How does a helical binder grip a site made mostly of loops? This one offers nonpolar side chains, cysteines and exposed backbone, with charged residues alongside, so a partner must cover greasy surface without stranding polar groups away from water.

The target is a 2Fe-2S iron-sulfur cluster binding domain-containing protein from Gammaproteobacteria: MPEGASARFIGKGTTVNEEFVVRLARSGTAVTVPAGGSILYSLLTAGIEVPYACGVGICGACEQSVLSGTPEHRDFVLSEEEQAAGRVLICCAGSRTPELELDL

The starting design is a 91-residue minibinder: SREMRRRIRKIFRFLREIFWEFAKGGDREYRRELVEEFKEKARKNREDVRIALRILRILYEMLRQRGNRRFMEFVEELIEEIEELKRELSQ

Structure prediction before any mutation:
């Protein structure tokens, strides 16, 4: 492995600024969230109806359950316990893993 | 600091309940009760008034960037109420 390439790939491959795939377990649909993109916007653009209201991580209306993968939480209101239980606010969250599976 | 972060997170959790009730178009009287509870707790900790205003102004700017006029108007009303509380506590 080239030495310079490994540092760049580590920094880009699974970071919050890389694209990732959201899989919807109930529908079987997969949606790509572009680098720097919003899970919520990506789902809405794909024609998938999901609840939301404030869009900024304060009201909780966009909450979903994570079945697999590790989200990057950016909301203001979920406790560590709620996060560990698999809760996520999709209006502002990213992903630490290449894929994130939601109970949708 | 850890204590300051905990205080800020506590204020966010109070705001979440108020914002959730606003988001779902719930009972106006219950939402008013939540707002009054928040204000009463803030009276007991005058630093919380200052922190709440800073949080609300940040939320306003985030909502403005998203173009969420409904929530912008609500946050503006809350800011006005908390600013009035701040003035009362300063006299």
């Amino acid at each position: 492995m080239p030495e310079g390439a490994s540092a760049r790939f580590i920094g880009k491959g699974t970071t919050v600024n890389e694209e990732f795939v959201v899989r919807l377990a109930r529908s079987g649909t997969a949606v790509t969230v572009p680098a720097g993109g919003s899970i919520l916007y990506s789902l809405l653009t794909a024609g998938i109806e999901v609840p939301y209201a404030c869009g900024v991580g304060i009201c909780g209306a966009c909450e979903q359950s994570v079945l697999s993968g590790t989200p990057e939480h950016r909301d203001f209101v979920l406790s560590e316990e709620e996060q560990a239980a698999g809760r996520v606010l999709i209006c502002c969250a990213g992903s630490r893993t290449p894929e994130l599976e939601l109970d949708l | 600091s850890r204590e300051m972060r905990r205080r800020i997170r506590k204020i966010f959790r109070f705001l979440r309940e108020i914002f959730w009730e606003f988001a779902k178009g719930g009972d106006r009287e219950y939402r008013r009760e939540l707002v009054e509870e928040f204000k009463e707790k803030a009276r007991k900790n005058r630093e919380d008034v200052r922190i709440a205003l800073r949080i609300l102004r940040i939320l306003y700017e985030m909502l403005r960037q998203r173009g969420n006029r409904r929530f912008m108007e609500f946050v503006e009303e809350l800011i006005e109420e908390i600013e009035e509380l701040k003035r009362e506590l300063s006299q």

Every structure here is modelled, and every verdict on binding is a prediction drawn from the modelled interface, not a measurement. Edits are always to the binder, and each mutant is made from and compared with the reference, the best design so far.

Q: Is the F12Y, N68D mutant predicted to be a stronger binder, a weaker binder, or unchanged?

A: Much weaker, with no reliable docking predicted. In the reference, binder Phe12 on helix 1 rests against target Ile58 and Phe76, while binder Asn68, in a loop, hydrogen-bonds to the backbone of target Ala53 and Cys54. Tyrosine adds a hydroxyl to a nonpolar contact, and aspartate lacks asparagine's hydrogen-bond donor. Either could be responsible.

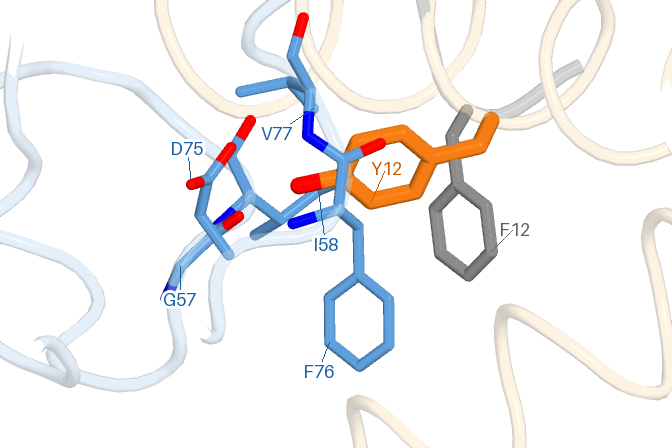
F12Y overlaid near target Ile58 and Phe76, with the old side chain gray, the new one orange and target residues blue. Here and below, any dashes link polar atoms that lie close in one sampled model; only those that persist from model to model count as bonds in the text.

Q: What happens to binding in the W20S, E29R, R32E mutant?

A: It is predicted to go up, and this becomes the reference. Binder Trp20 on helix 1 lay against target Ala61, whereas serine only grazes target Cys59. Binder positions 29 and 32, on helix 2, make no lasting target contact before or after, and binder Arg16 loses its salt bridge to target Glu63. These contacts do not explain the gain, and no single edit can be credited.

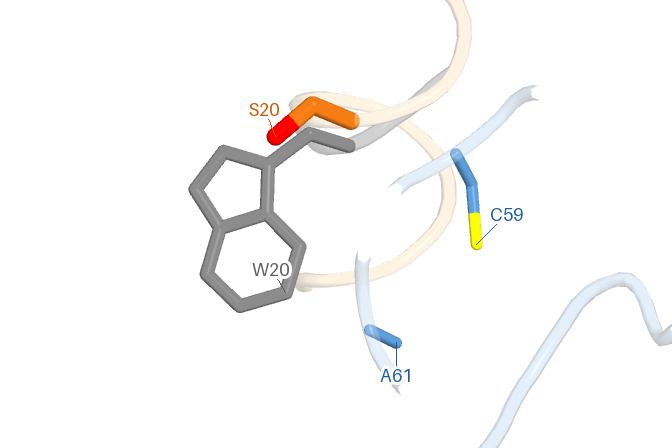
W20S beside target Cys59 and Ala61.

Q: What do N45R, I51L and M62R together do to the interaction with the target?

A: They are predicted to loosen it greatly, leaving no dependable placement. Binder Asn45 (loop) and Ile51 (helix 3) have no steady target partner, but Met62 on helix 3 lies against target Val56 and Phe76. A charge on that nonpolar patch is the leading suspect, though this mutant does not isolate it.

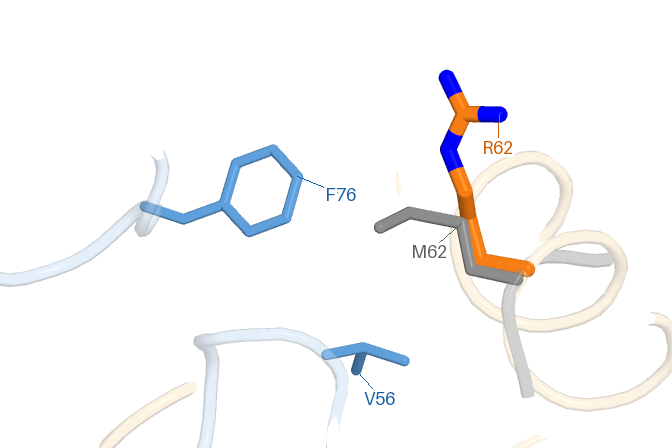
M62R overlaid near target Val56 and Phe76.

Q: Where does the R16K, M62R mutant belong: stronger binder, weaker binder, or no change?

A: Far weaker, by prediction, and its docking is uncertain. Besides Met62, it gives up binder Arg16 on helix 1, which leans on target Val77, hydrogen-bonds to its backbone and forms a salt bridge with target Glu82. Lysine keeps the charge but may not span both partners as arginine's broad tip does.

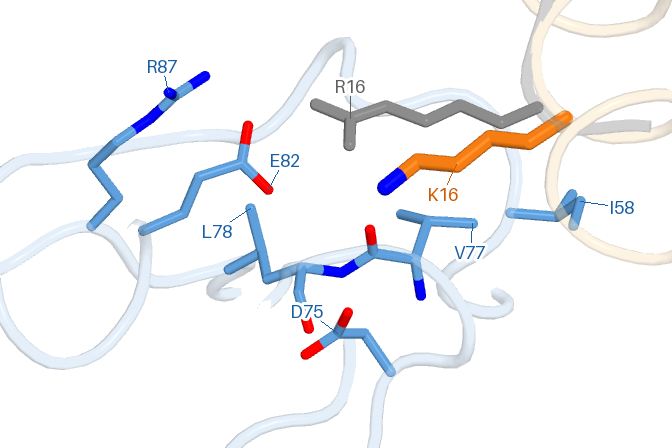
R16K overlaid near target Val77, Glu82 and Arg87.

Q: How does binding respond to R16K, E40R and M62R?

A: It is expected to fall steeply, again without a settled complex. Binder Glu40 on helix 2 has no steady hold on the target, and arginine there fails to rescue the other two edits.

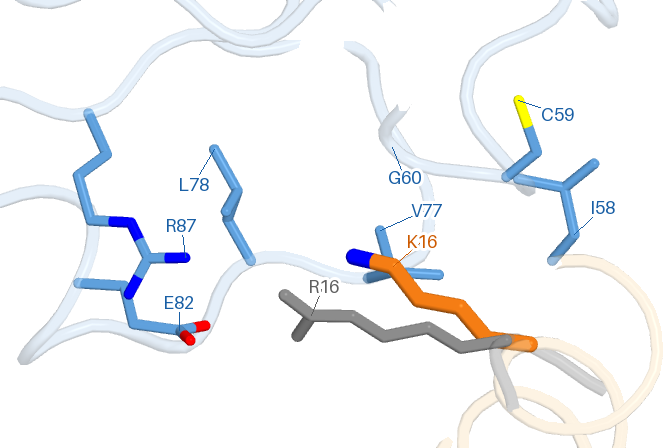
R16K overlaid among target Ile58, Val77, Leu78 and Glu82.

Q: What do S20V, L63Q and F71Y do to the interaction?

A: They loosen it sharply in the model, which finds no convincing fit. Binder Leu63 (helix 3) covers target Cys54 and Val56, and binder Phe71 (helix 4) covers target Ala53 and Cys54. Both replacements bring polar groups that may be costly to bury. Valine also adds bulk where binder Ser20 skims target Cys59, so the cause is unresolved.

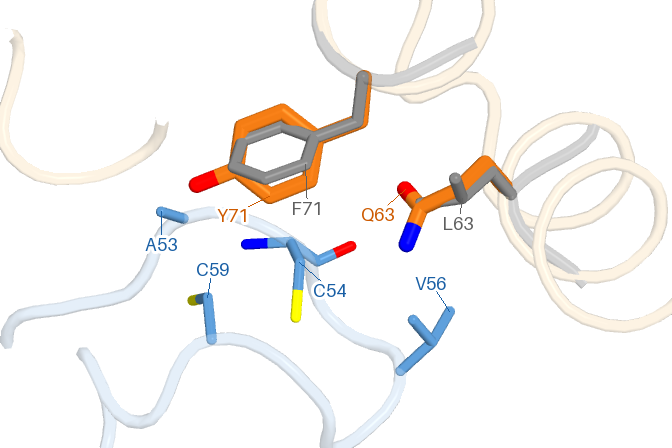
F71Y and L63Q overlaid near target Ala53, Cys54 and Val56.

Q: Does M62R alone give a stronger binder, a weaker binder, or no change?

A: A much weaker predicted binder, with no reliable docking. This edit is therefore enough to account for the earlier losses that included it, leaving its companions unjudged. Flexible, uncharged methionine probably molds to target Val56 and Phe76, where arginine would shed water without finding an opposite charge.

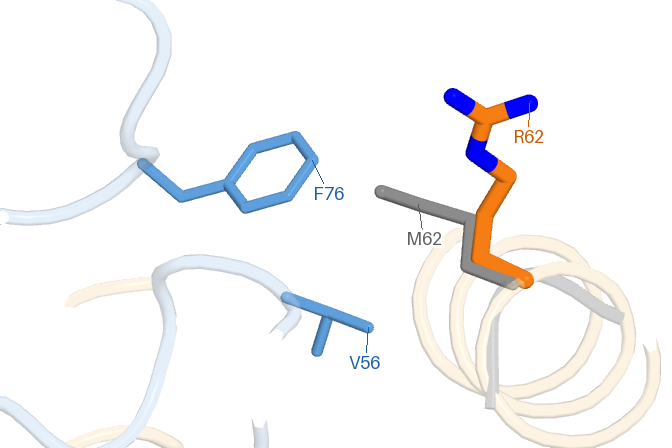
M62R overlaid beside target Val56 and Phe76.

Q: What happens to binding in the L63P mutant?

A: It is predicted to drop a long way, and the binder cannot be placed with confidence. Proline removes the leucine that covers target Cys54 and Val56. It also lacks the backbone NH that helices rely on, so it may distort helix 3 and displace neighboring binder Met62.

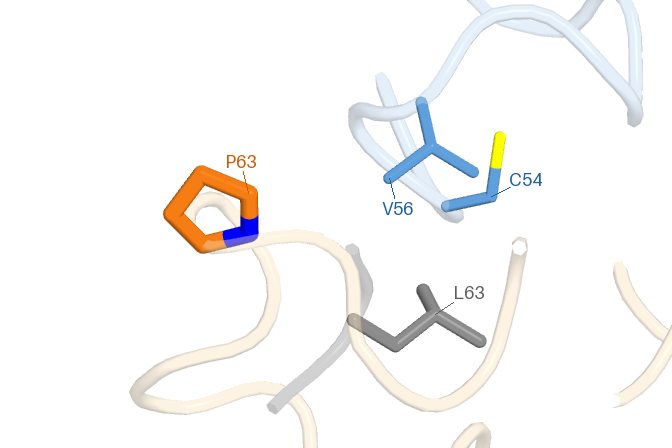
L63P overlaid near target Cys54 and Val56.

Q: What does L15I do to the interaction?

A: It loosens the modelled interaction greatly. Binder Leu15 on helix 1 touches target Ile58, but isoleucine keeps no steady contact. Binder Arg16 also loses its salt bridge to target Glu82, along with its proximity to like-charged target Arg87. Branching closer to the backbone may change how helix 1 sits, even though the side chain is no bigger.

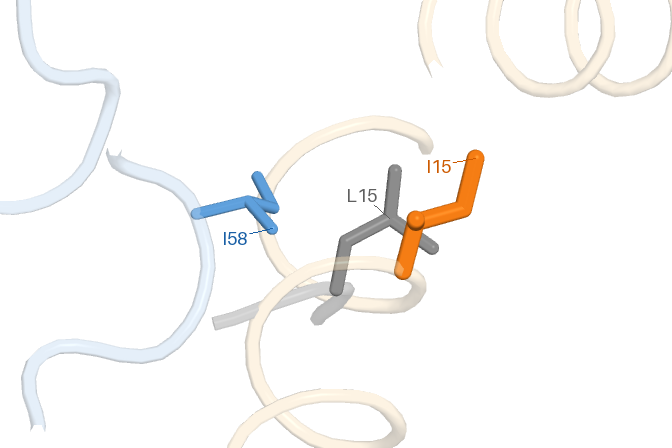
L15I beside target Ile58.

Q: Is the I58E, M62R mutant a stronger binder, a weaker binder, or unchanged?

A: Far weaker, as computed, and it docks differently. The binder's own position 58, on helix 3, has no steady target contact in either form. Binder Arg62 now meets target Cys59 and hydrogen-bonds to its backbone, which apparently cannot make up for leaving target Val56 and Phe76.

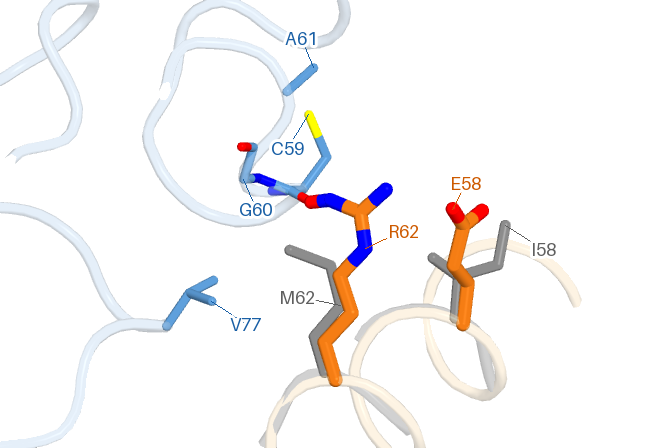
M62R and I58E near target Cys59, Gly60, Ala61 and Val77, with the old binder superimposed.

Q: What becomes of binding with F12V, L59N and R66F?

A: It is expected to go down heavily, and no trustworthy arrangement emerges. Binder Phe12 and Leu59 (helix 3) both press on target Ile58 and Phe76; one shrinks and the other turns polar. Binder Arg66 (helix 3) hydrogen-bonds to the backbone of target Gly55, which a phenyl ring cannot do. Any of the three could contribute.

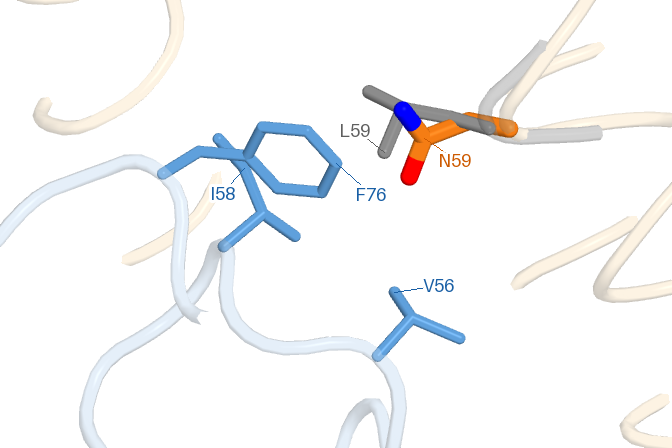
L59N overlaid near target Val56, Ile58 and Phe76.

Q: How does S20E affect the interaction?

A: It is predicted to loosen it, though less severely than the preceding edits. Glutamate makes fuller contact with target Cys59 than serine does, but binder Leu15 loses target Ile58. That loss, or a charge with no partner, may outweigh the added contact.

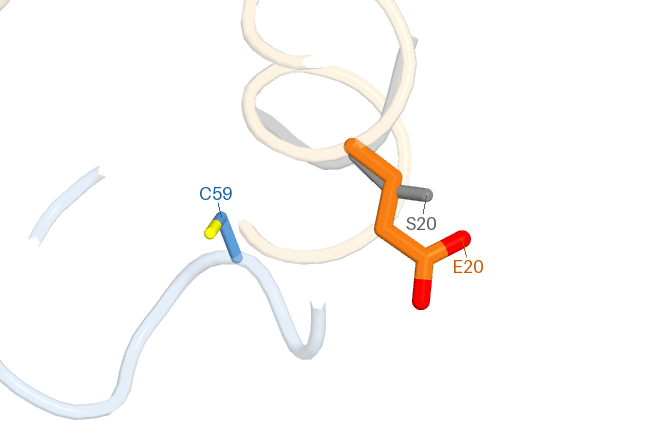
S20E beside target Cys59.

Q: Which bin takes the F19Y, R66N mutant: stronger binder, weaker binder, or no change?

A: Much weaker, by prediction, with no secure docking. Binder Phe19 on helix 1 sits against target Ile58 and Cys59, where a hydroxyl may fit poorly. Asparagine at binder position 66 may be too short to reach the backbone of target Gly55. The two effects cannot be separated.

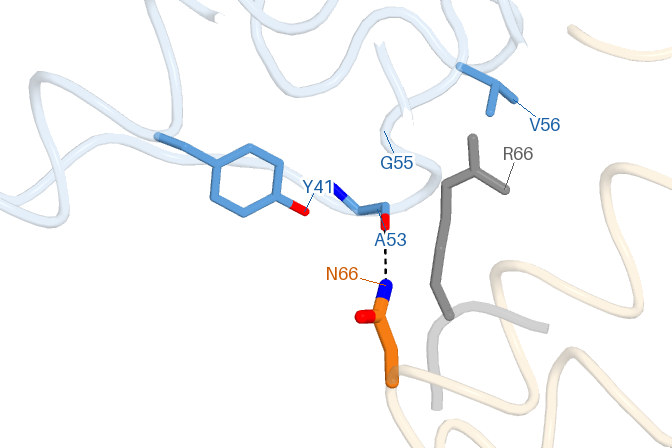
R66N near target Tyr41, Ala53, Gly55 and Val56.

Q: What happens to binding in the R46P, I51L mutant?

A: It is predicted to rise, and both edits join the reference. Neither helix 3 position holds a target contact before or after, so contacts offer no explanation. Binder position 46 begins the helix, where proline is generally tolerated, and an effect on the binder's own fold is possible.

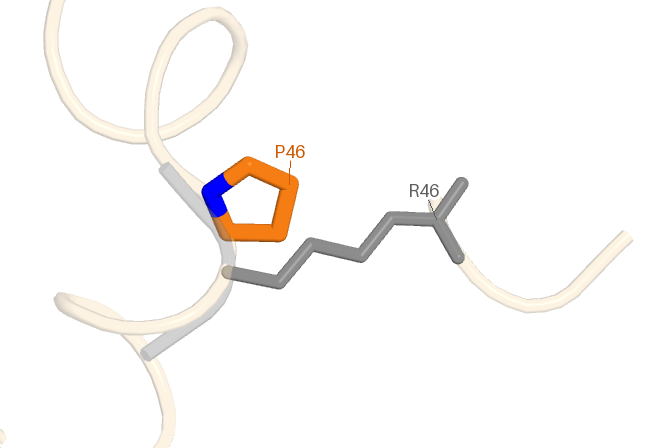
R46P, with no target residue close enough to draw.

Q: What do F12I, L63F and R66L do to the interaction?

A: They loosen it greatly in the model, and the binder shifts. Binder Ile12 keeps target Phe76 but loses target Ile58. Binder Phe63 still covers target Cys54 and Val56, while binder Leu66 touches target Gly55 without arginine's hydrogen bond. Nonpolar character alone seems insufficient, although no edit can be singled out.

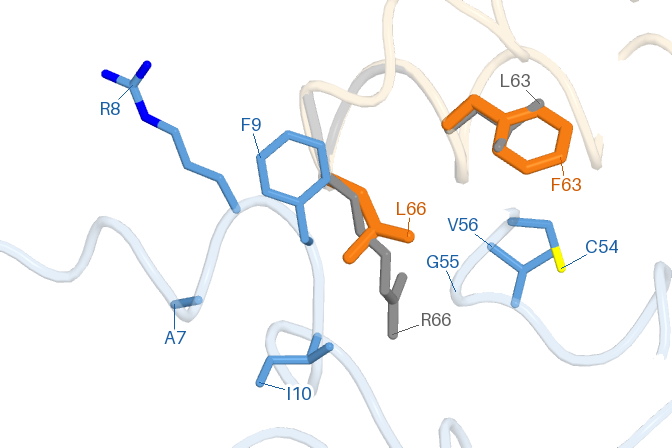
R66L and L63F near target Cys54, Gly55 and Val56, with the old binder superimposed.

Q: Does L59V give a stronger binder, a weaker binder, or no change?

A: A stronger predicted binder, which becomes the reference. Binder Leu59 touched target Phe76, whereas valine meets target Ile58, and binder Leu63 lets go of target Cys54. The smaller, still nonpolar side chain may let helix 3 settle more comfortably.

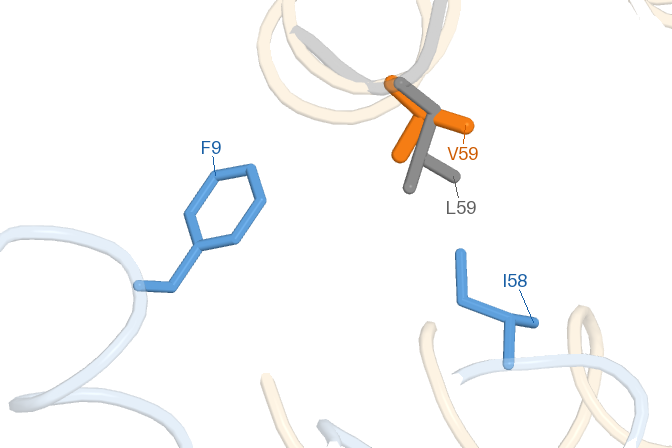
L59V near target Phe9 and Ile58, with the old binder superimposed.

This mutant is the best overall. It carries W20S, E29R, R32E, R46P, I51L and L59V, has a confidently modelled interface, and is predicted to bind far better than the start.

Its sequence is: SREMRRRIRKIFRFLREIFSEFAKGGDRRYREELVEEFKEKARKNPEDVRLALRILRIVYEMLRQRGNRRFMEFVEELIEEIEELKRELSQ

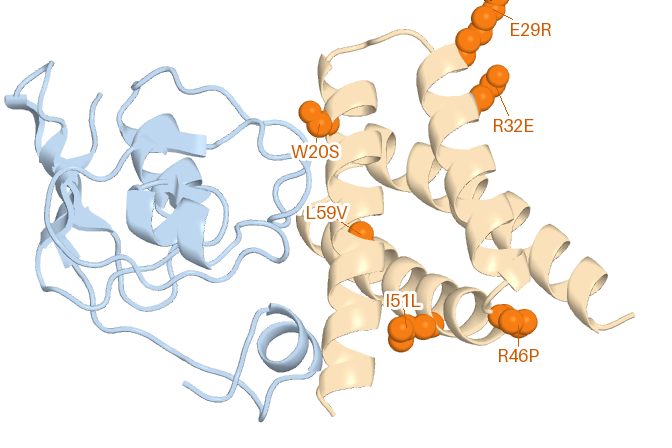
The final complex, with the target pale blue, the binder pale orange and side chains that differ from the start as orange spheres.

The predictions favor a closely fitted nonpolar face. Binder Phe12, Val59 and Met62 cover the patch formed by target Val56, Ile58 and Phe76. Binder Phe19, Ala23, Leu63 and Phe71 extend that cover along the target loop from Ala53 to Cys59. Shape matters too: leucine is favored over isoleucine at binder position 15, and valine over leucine at 59.

Around that face, the favored designs keep hydrogen-bond donors. Binder Arg16 reaches the backbone of target Val77 and the charge of target Glu82, binder Arg66 the backbone of target Gly55, and binder Asn68 that of target Ala53 and Cys54. The clearest things to avoid in the binder are arginine at 62, proline at 63 and, less severely, glutamate at 20. On evidence from combined edits only, the predictions also discourage replacing those donors or adding polar groups to the nonpolar face.